Researcher: The target is an HTH cro/C1-type domain-containing protein from Paenibacillus.

Target sequence: MKNNLQFLIESNKINITNMSKELRVSRGSIYRVMNGGVPSAELLLKISTYFKKDAREIFFIPDVRQIAR

Starting nanobody, numbered sequentially along the chain: DVQLVESGGGSVQAGGSLRLSCAASGKIFSSFIFGWFRQAPGKEREGVAAGLRRTGLTYYADSVKGRFTVSLDNAENTVYLQMNSLKPEDTALYYCAAQDNSSYSPSKAEYYHYWGQGTQVTVSS

The predicted pose of the binder on its target:
């Protein structure tokens, strides 16, 4: 699933170990989503809450035909 | 096909400011990340700042955070890098770059598909 999780982690200097502890998920789950893996609904909501952003600001369906101006 | 053309480089004294521009043309998608990279002689190219076109999210390297600001003008397809409080260690060739997949790292040059020719920034002490 296309997402901005790696962007957000890098831009906010997030420690992945601390994030995994706070969300009560494995580090592997976070890395899998960073690499484009599909999160569970629960993990998606945890990530959205963690960054205080709507899930659609983080996870999206690619628009292959949209041309930016 | 995407073309990127940088401008705004030059020489300034330490503590000075410069604003780099990157004019983008071609098929530019909302998912694009625009990045600024720099390379000093004898050093590897490093990511400095980036902006995500879709959402306006920004990334900054620790060495420039608080001094540099990336901004995007989507109507003009132009990306800016405002560089304030410049230091001699900021001296480098600065490149504008773009990638069309927002799932990748904003800071790693290997993920960027399109590159400008670079503009020189020189900061004297």

The structures and binding effects discussed here are a prediction model's estimates, presumably sensible but never measured.

Say we engineer L57N/P106H into the binder. Is the prediction a gain, a loss, or no real change in binding?

Modeller: A loss. In the starting design, L57 in CDR2 rests against the target's F7 and L8, and P106 in CDR3 against its F7 and E10. With both replaced, the binder has no reliable placement. More polar side chains may suit this hydrophobic patch poorly, though either substitution could be responsible.

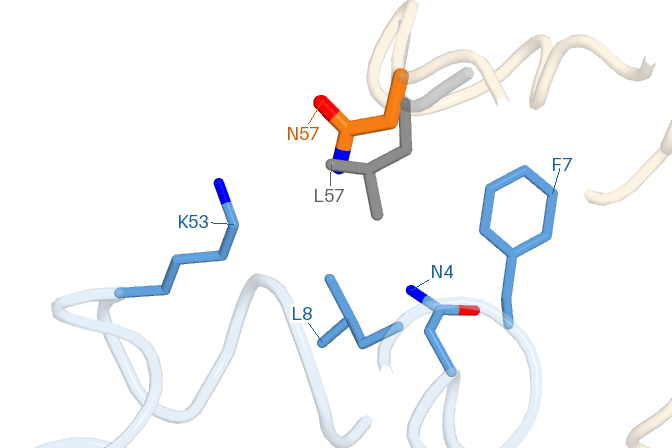
L57N, overlaid on the earlier pose near target N4, F7, L8 and K53, with the old side chain gray, the new one orange and target residues blue. Only one of the repeated predictions is pictured each time, with dashes for its possible hydrogen bonds; a bond that most other predictions lack is treated as absent in the text.

Researcher: Is predicted binding better after N101R/S102N, or not?

Modeller: Not better; about the same, so we keep the starting design. Both CDR3 positions originally just graze the target. R101 finds no lasting partner, while N102 hydrogen-bonds to target N4 and packs against F60. The binder's R54 gains a hydrogen bond to the backbone of target R56, but its Y60 and S103 lose theirs to target K13 and N3, perhaps cancelling the benefit.

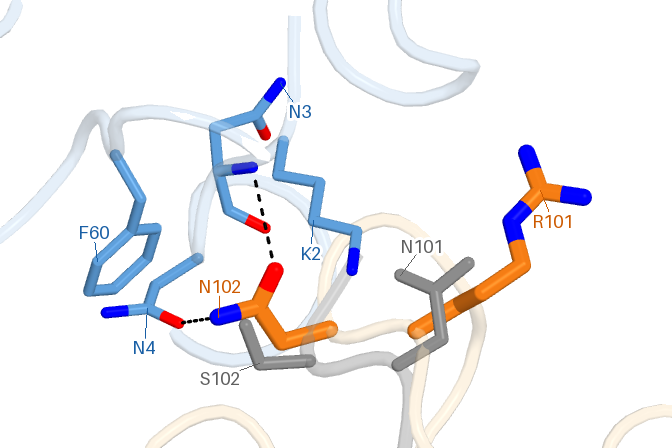
N101R/S102N beside target K2, N3, N4 and F60.

Researcher: Does I33L/S105M leave predicted binding unchanged?

Modeller: No, it goes down, and the pose becomes uncertain. I33 in CDR1 originally packs on target F7, while S105 in CDR3 touches target Q6 and hydrogen-bonds to E10. Leucine changes the shape offered to F7, and methionine adds bulk and removes a hydroxyl. Either might disturb the fit.

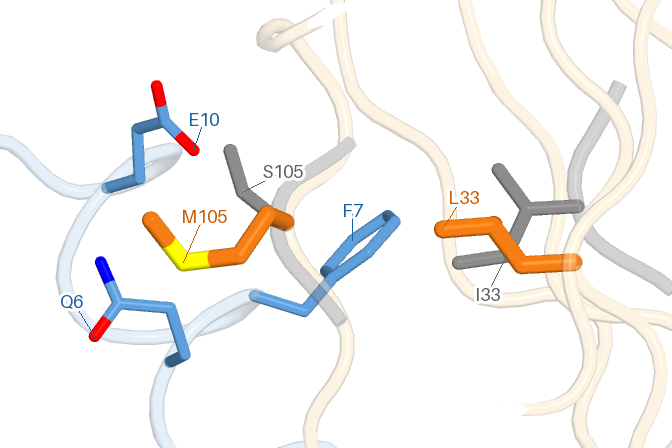
I33L/S105M near target Q6, F7 and E10.

Researcher: What is the predicted verdict on S103T: a help, a hindrance, or neither?

Modeller: A help, making this the best design so far. Like serine, threonine at this CDR3 position hydrogen-bonds to the backbone of target N3. It adds a backbone-to-backbone bond there and packs on target N35, while the binder's R54 bonds to the backbone of target R56. The extra methyl group probably fills space and steadies the loop without sacrificing the hydroxyl.

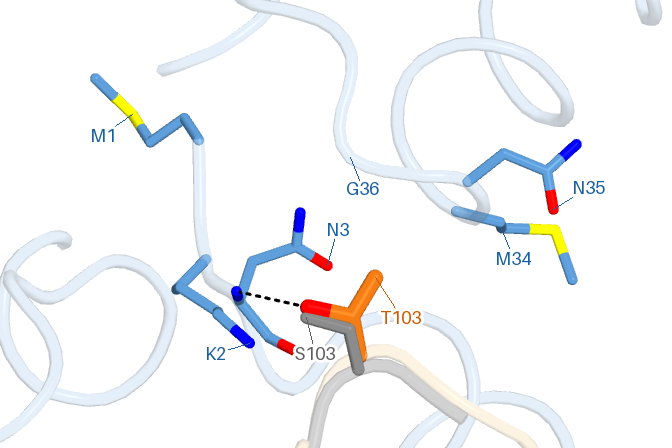
S103T with target N3, M34, N35 and G36.

Researcher: Tell me whether adding S31R raises, lowers, or preserves predicted binding.

Modeller: It lowers it. S31 in CDR1 lies against target F60, and with arginine there no convincing complex emerges. A long, charged side chain may not fit where serine sits so close to the aromatic ring.

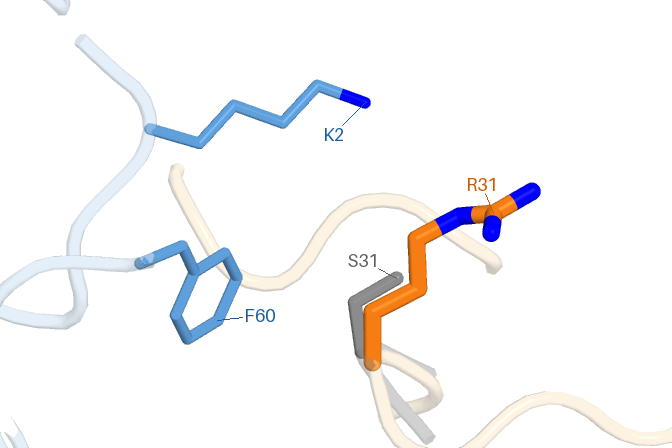
S31R near target K2 and F60.

Researcher: Say we put L57E/Y104E into the S103T design. Predicted gain, loss, or no real change?

Modeller: A gain, and both substitutions carry forward. The binder's E57 retains leucine's packing on target F7 and L8 and adds a salt bridge to K53. Position 104 in CDR3 only brushes target Q6, before and after. Elsewhere in the binder, R54 hydrogen-bonds to target N4 and S102 engages target N3 and F60, although T103 loses its backbone-to-backbone bond and S105 its packing on target Q6. The salt bridge is a plausible explanation, but neither substitution is tested alone. Position 57 evidently tolerates a polar tip.

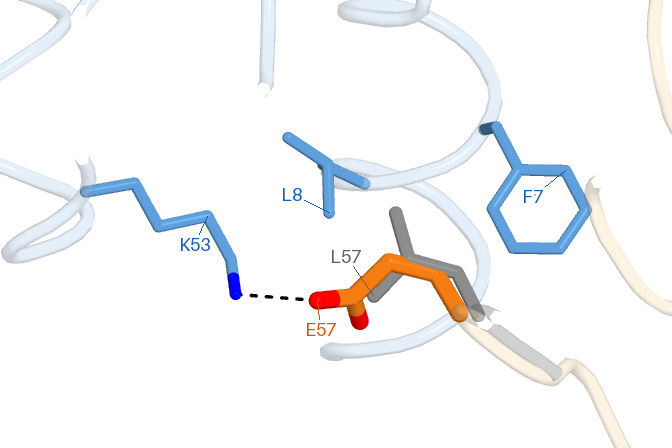
L57E with target F7, L8 and K53.

Researcher: Is binding expected to be better after T58L, or not?

Modeller: Not. It's far worse. Threonine and leucine at this CDR2 position both make only glancing contact with target F7 and S11, so the contacts don't explain the drop. Threonine may support the strand carrying the binder's E57 and Y59.

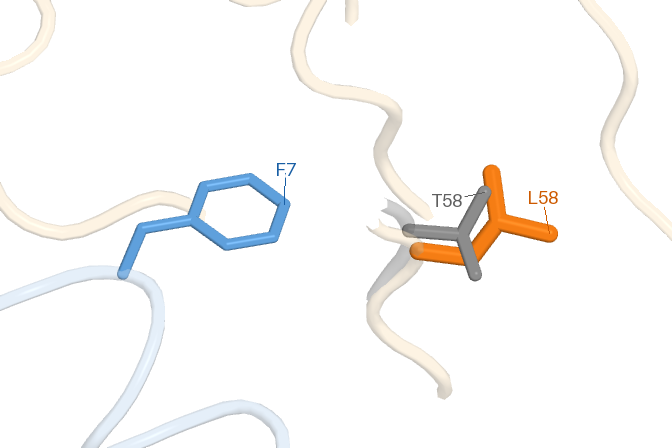
T58L beside target F7.

Researcher: Does L52A/S105T leave computed binding unchanged?

Modeller: No, it falls sharply, with no dependable pose. L52 in CDR2 normally packs against target N4 and F7, and alanine is probably too short to fill that space. Threonine keeps the kind of hydroxyl S105 offers to target E10, but its branch could crowd the site. Their effects can't be separated.

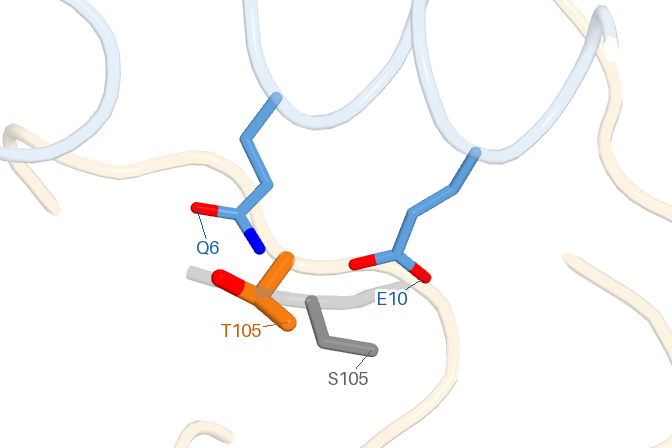
S105T near target Q6 and E10.

Researcher: Your verdict from the predictions on L52F/T103A: help, hindrance, or neither?

Modeller: A major hindrance, leaving the binder's position unresolved. Phenylalanine is hydrophobic but may be too broad for leucine's place against target N4 and F7. Meanwhile, alanine strips away the hydroxyl and methyl groups of T103, which normally rests on target N35.

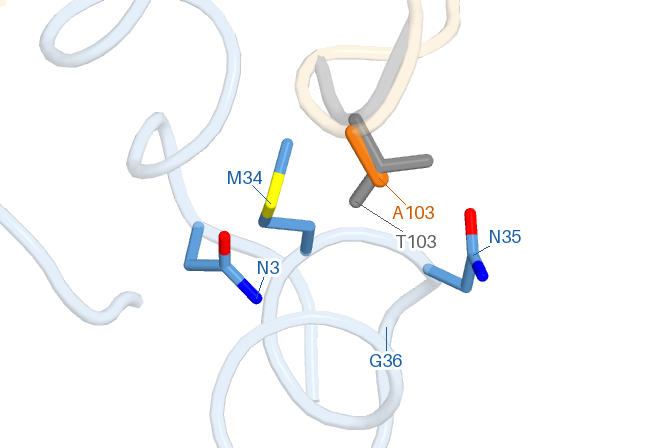
T103A near target N3, M34, N35 and G36.

Researcher: Does S102W raise, lower, or preserve predicted binding?

Modeller: It lowers it greatly. Tryptophan still packs on target F60 and also reaches K2, but serine's hydrogen bond to the backbone of target N3 disappears. Extra surface seems a poor trade here, perhaps because the large ring keeps CDR3 from settling against the target's N-terminal loop.

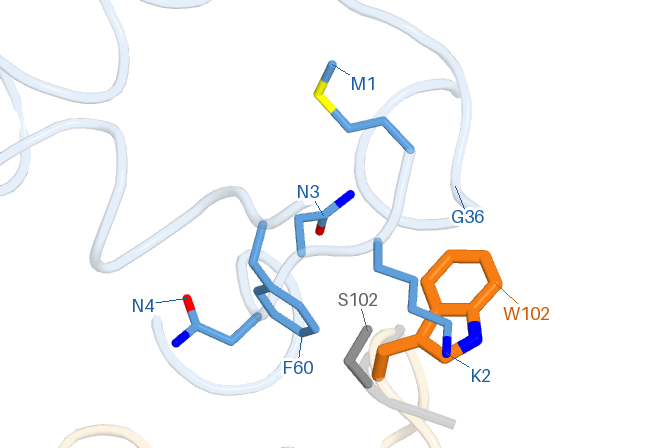
S102W among target K2, N3, N4 and F60.

Researcher: Suppose we introduce F29L/L52D. Predicted gain, loss, or no real change?

Modeller: A large loss, and no trustworthy binding arrangement. F29 in CDR1 touches target D63 in the best design so far, and leucine offers less surface. Aspartate at 52 would put a charge against target F7, where leucine provides nonpolar packing. That looks the costlier change, though this is an inference.

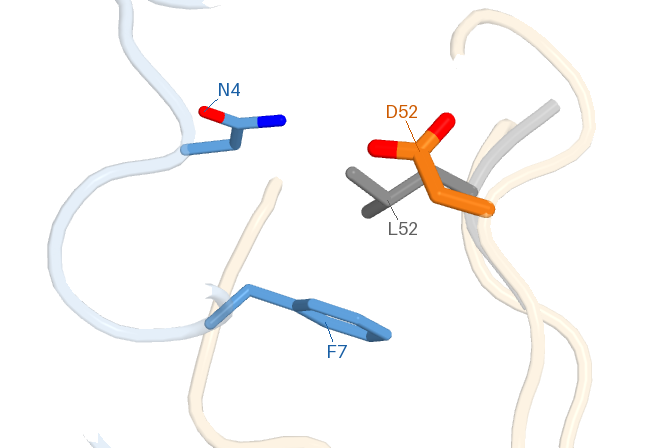
L52D beside target N4 and F7.

Researcher: Is modelled binding better after F29S/T103S, or not?

Modeller: Not. It's worse. S29 lacks phenylalanine's contact with target D63. S103 hydrogen-bonds to the backbone of target N3 but gives up threonine's packing on N35, and the binder's R54 loses its bond to target N4. This fits the earlier preference for threonine, although position 29 may contribute.

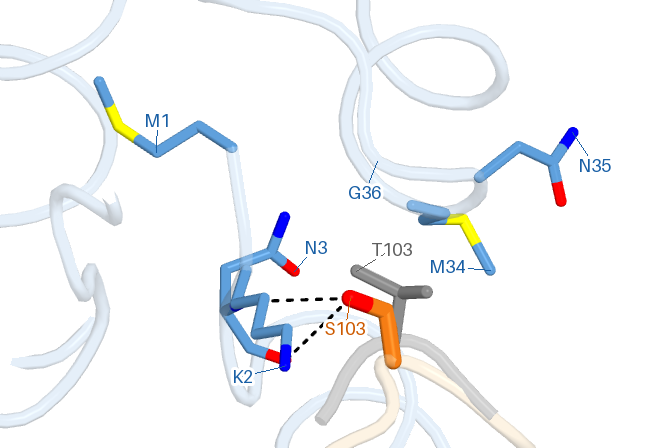
T103S with target N3, M34, N35 and G36.

Researcher: Does F29R/S102G leave predicted binding unchanged?

Modeller: No, it goes up, and this becomes the best design so far. R29 loses the contact with target D63 and finds no steady replacement. G102 gives up serine's contacts with target N3 and F60 but hydrogen-bonds to N4 through its own backbone. Glycine may let CDR3 nestle closer, consistent with tryptophan's poor showing, but the pair shares the credit.

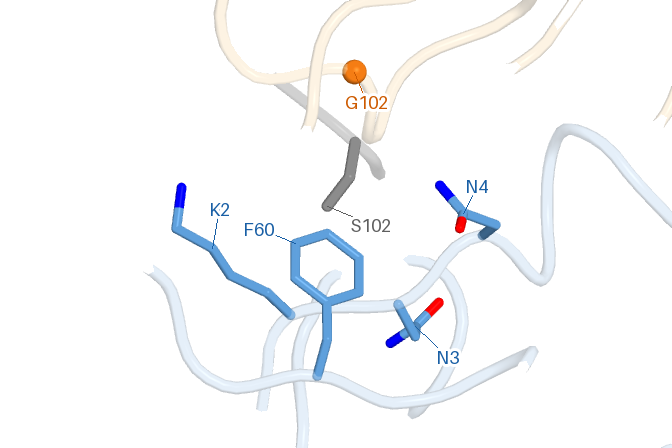
S102G beside target K2, N3, N4 and F60.

Researcher: And R29F/S105G: a predicted help, a hindrance, or neither?

Modeller: A help, so we build on it. The restored F29 packs on target R65 and Q66, where arginine had no stable contact, and the binder's S31 gains a hydrogen bond to Q66. G105 loses serine's hydrogen bond to target E10 and only skims Q6, F7 and E10. That bond therefore seems dispensable here. The gain could come from CDR1 packing, a less crowded CDR3, or both.

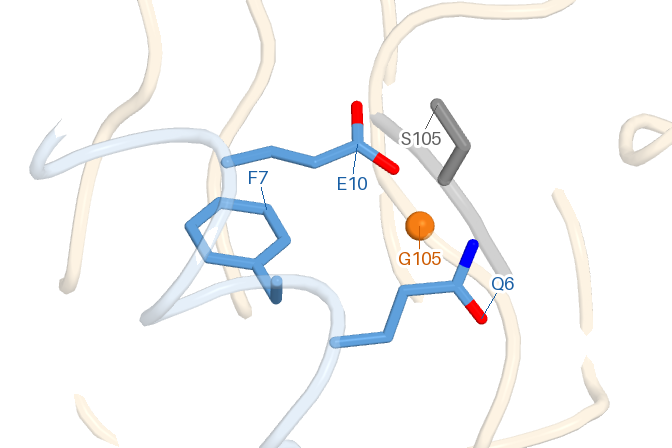
S105G near target Q6, F7 and E10.

Researcher: Tell me whether L52S/T55L raises, lowers, or preserves expected binding.

Modeller: It lowers it substantially. S52 still touches target F7 but no longer N4. Also in CDR2, T55 originally rests on the target's E57, whereas L55 reaches its N4, F7, L8 and K53. The binder picks up packing on target K53 and G36, yet F29 and S31 lose target Q66, and R54 loses its bond to target N4. The new leucine apparently can't stand in for L52, and may itself shift the binder.

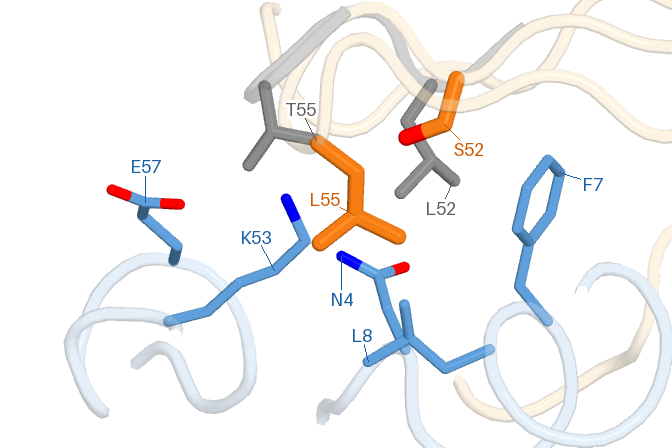
L52S/T55L among target N4, F7, L8, K53 and E57.

Researcher: Say we make F29Q/P106I. Gain, loss, or no real change in the prediction?

Modeller: A heavy loss, with the docking left unclear. Glutamine removes the ring that lies on target R65 and Q66, and isoleucine replaces the proline against target F7 and E10. Because serine and arginine at 29 both allowed a defined pose, I suspect the proline, whose rigid ring may shape CDR3.

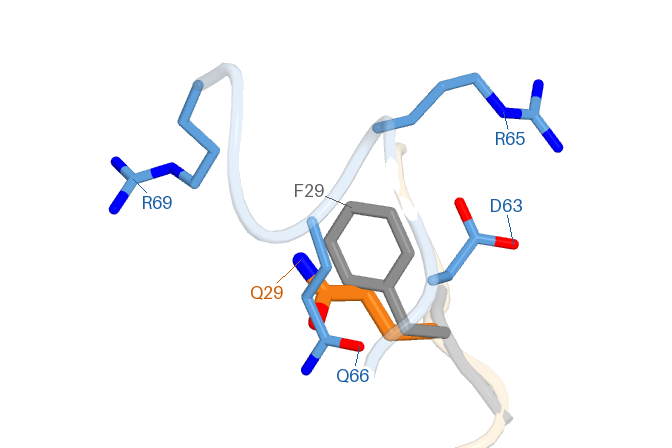
F29Q, overlaid on the earlier pose near target D63, R65, Q66 and R69.

Researcher: Is predicted binding better after L52K, or not?

Modeller: Not. It's much worse, and the binder finds no well-defined position. Here the change at 52 stands alone. Lysine swaps compact packing against target N4 and F7 for a flexible, charged chain that is probably costly to bury. With the earlier paired substitutions, this suggests that both leucine's shape and its hydrophobicity matter.

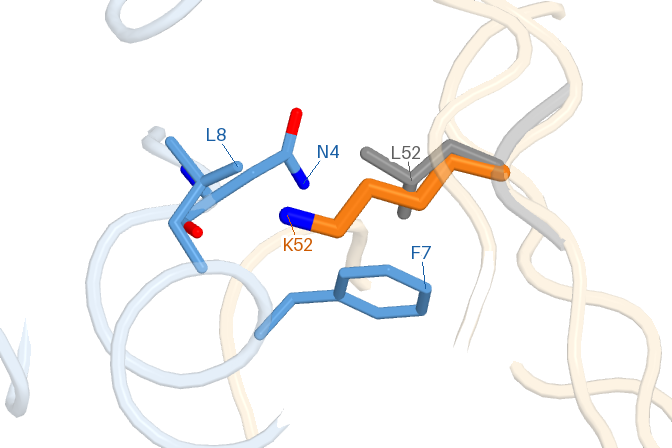
L52K, overlaid on the earlier pose near target N4, F7 and L8.

Researcher: Which design is best overall, and what does this target want?

Modeller: The one reached with R29F/S105G, which differs from the start by L57E/S102G/S103T/Y104E/S105G. It is predicted to bind far better, with moderate confidence in the interface.

Final sequence: DVQLVESGGGSVQAGGSLRLSCAASGKIFSSFIFGWFRQAPGKEREGVAAGLRRTGETYYADSVKGRFTVSLDNAENTVYLQMNSLKPEDTALYYCAAQDNGTEGPSKAEYYHYWGQGTQVTVSS

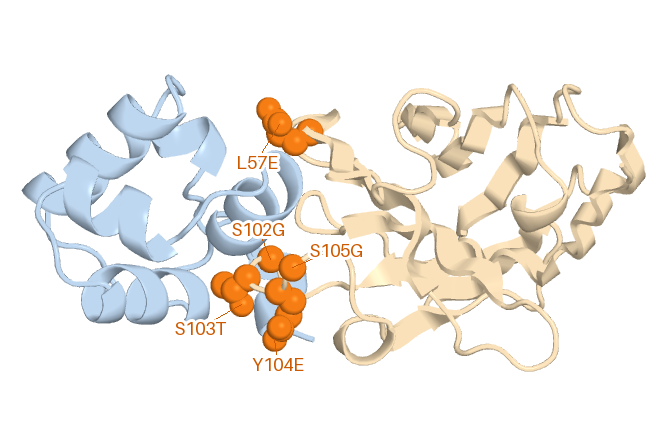
The final complex, with the target pale blue, the binder pale orange and side chains that differ from the start as orange spheres.

The predictions favor close packing around target F7, supplied by the binder's I33, L52, E57, Y59 and P106, with the strongest case for keeping leucine at 52. Polar partners surround that patch: binder E57 pairs with target K53, D62 with K13, and S107 with E10, while binder R54 hydrogen-bonds to target N4 and the backbone of R56 and E57. In CDR1, they favor phenylalanine at 29 and a small serine at 31, both meeting target Q66. In CDR3, they favor threonine at 103 and glycines at 102 and 105, though each glycine arrives with another substitution.

They argue against charge or a different size at 52, bulk at 31 or 102, leucine at 58 and, less certainly, enlarging 105 or replacing P106.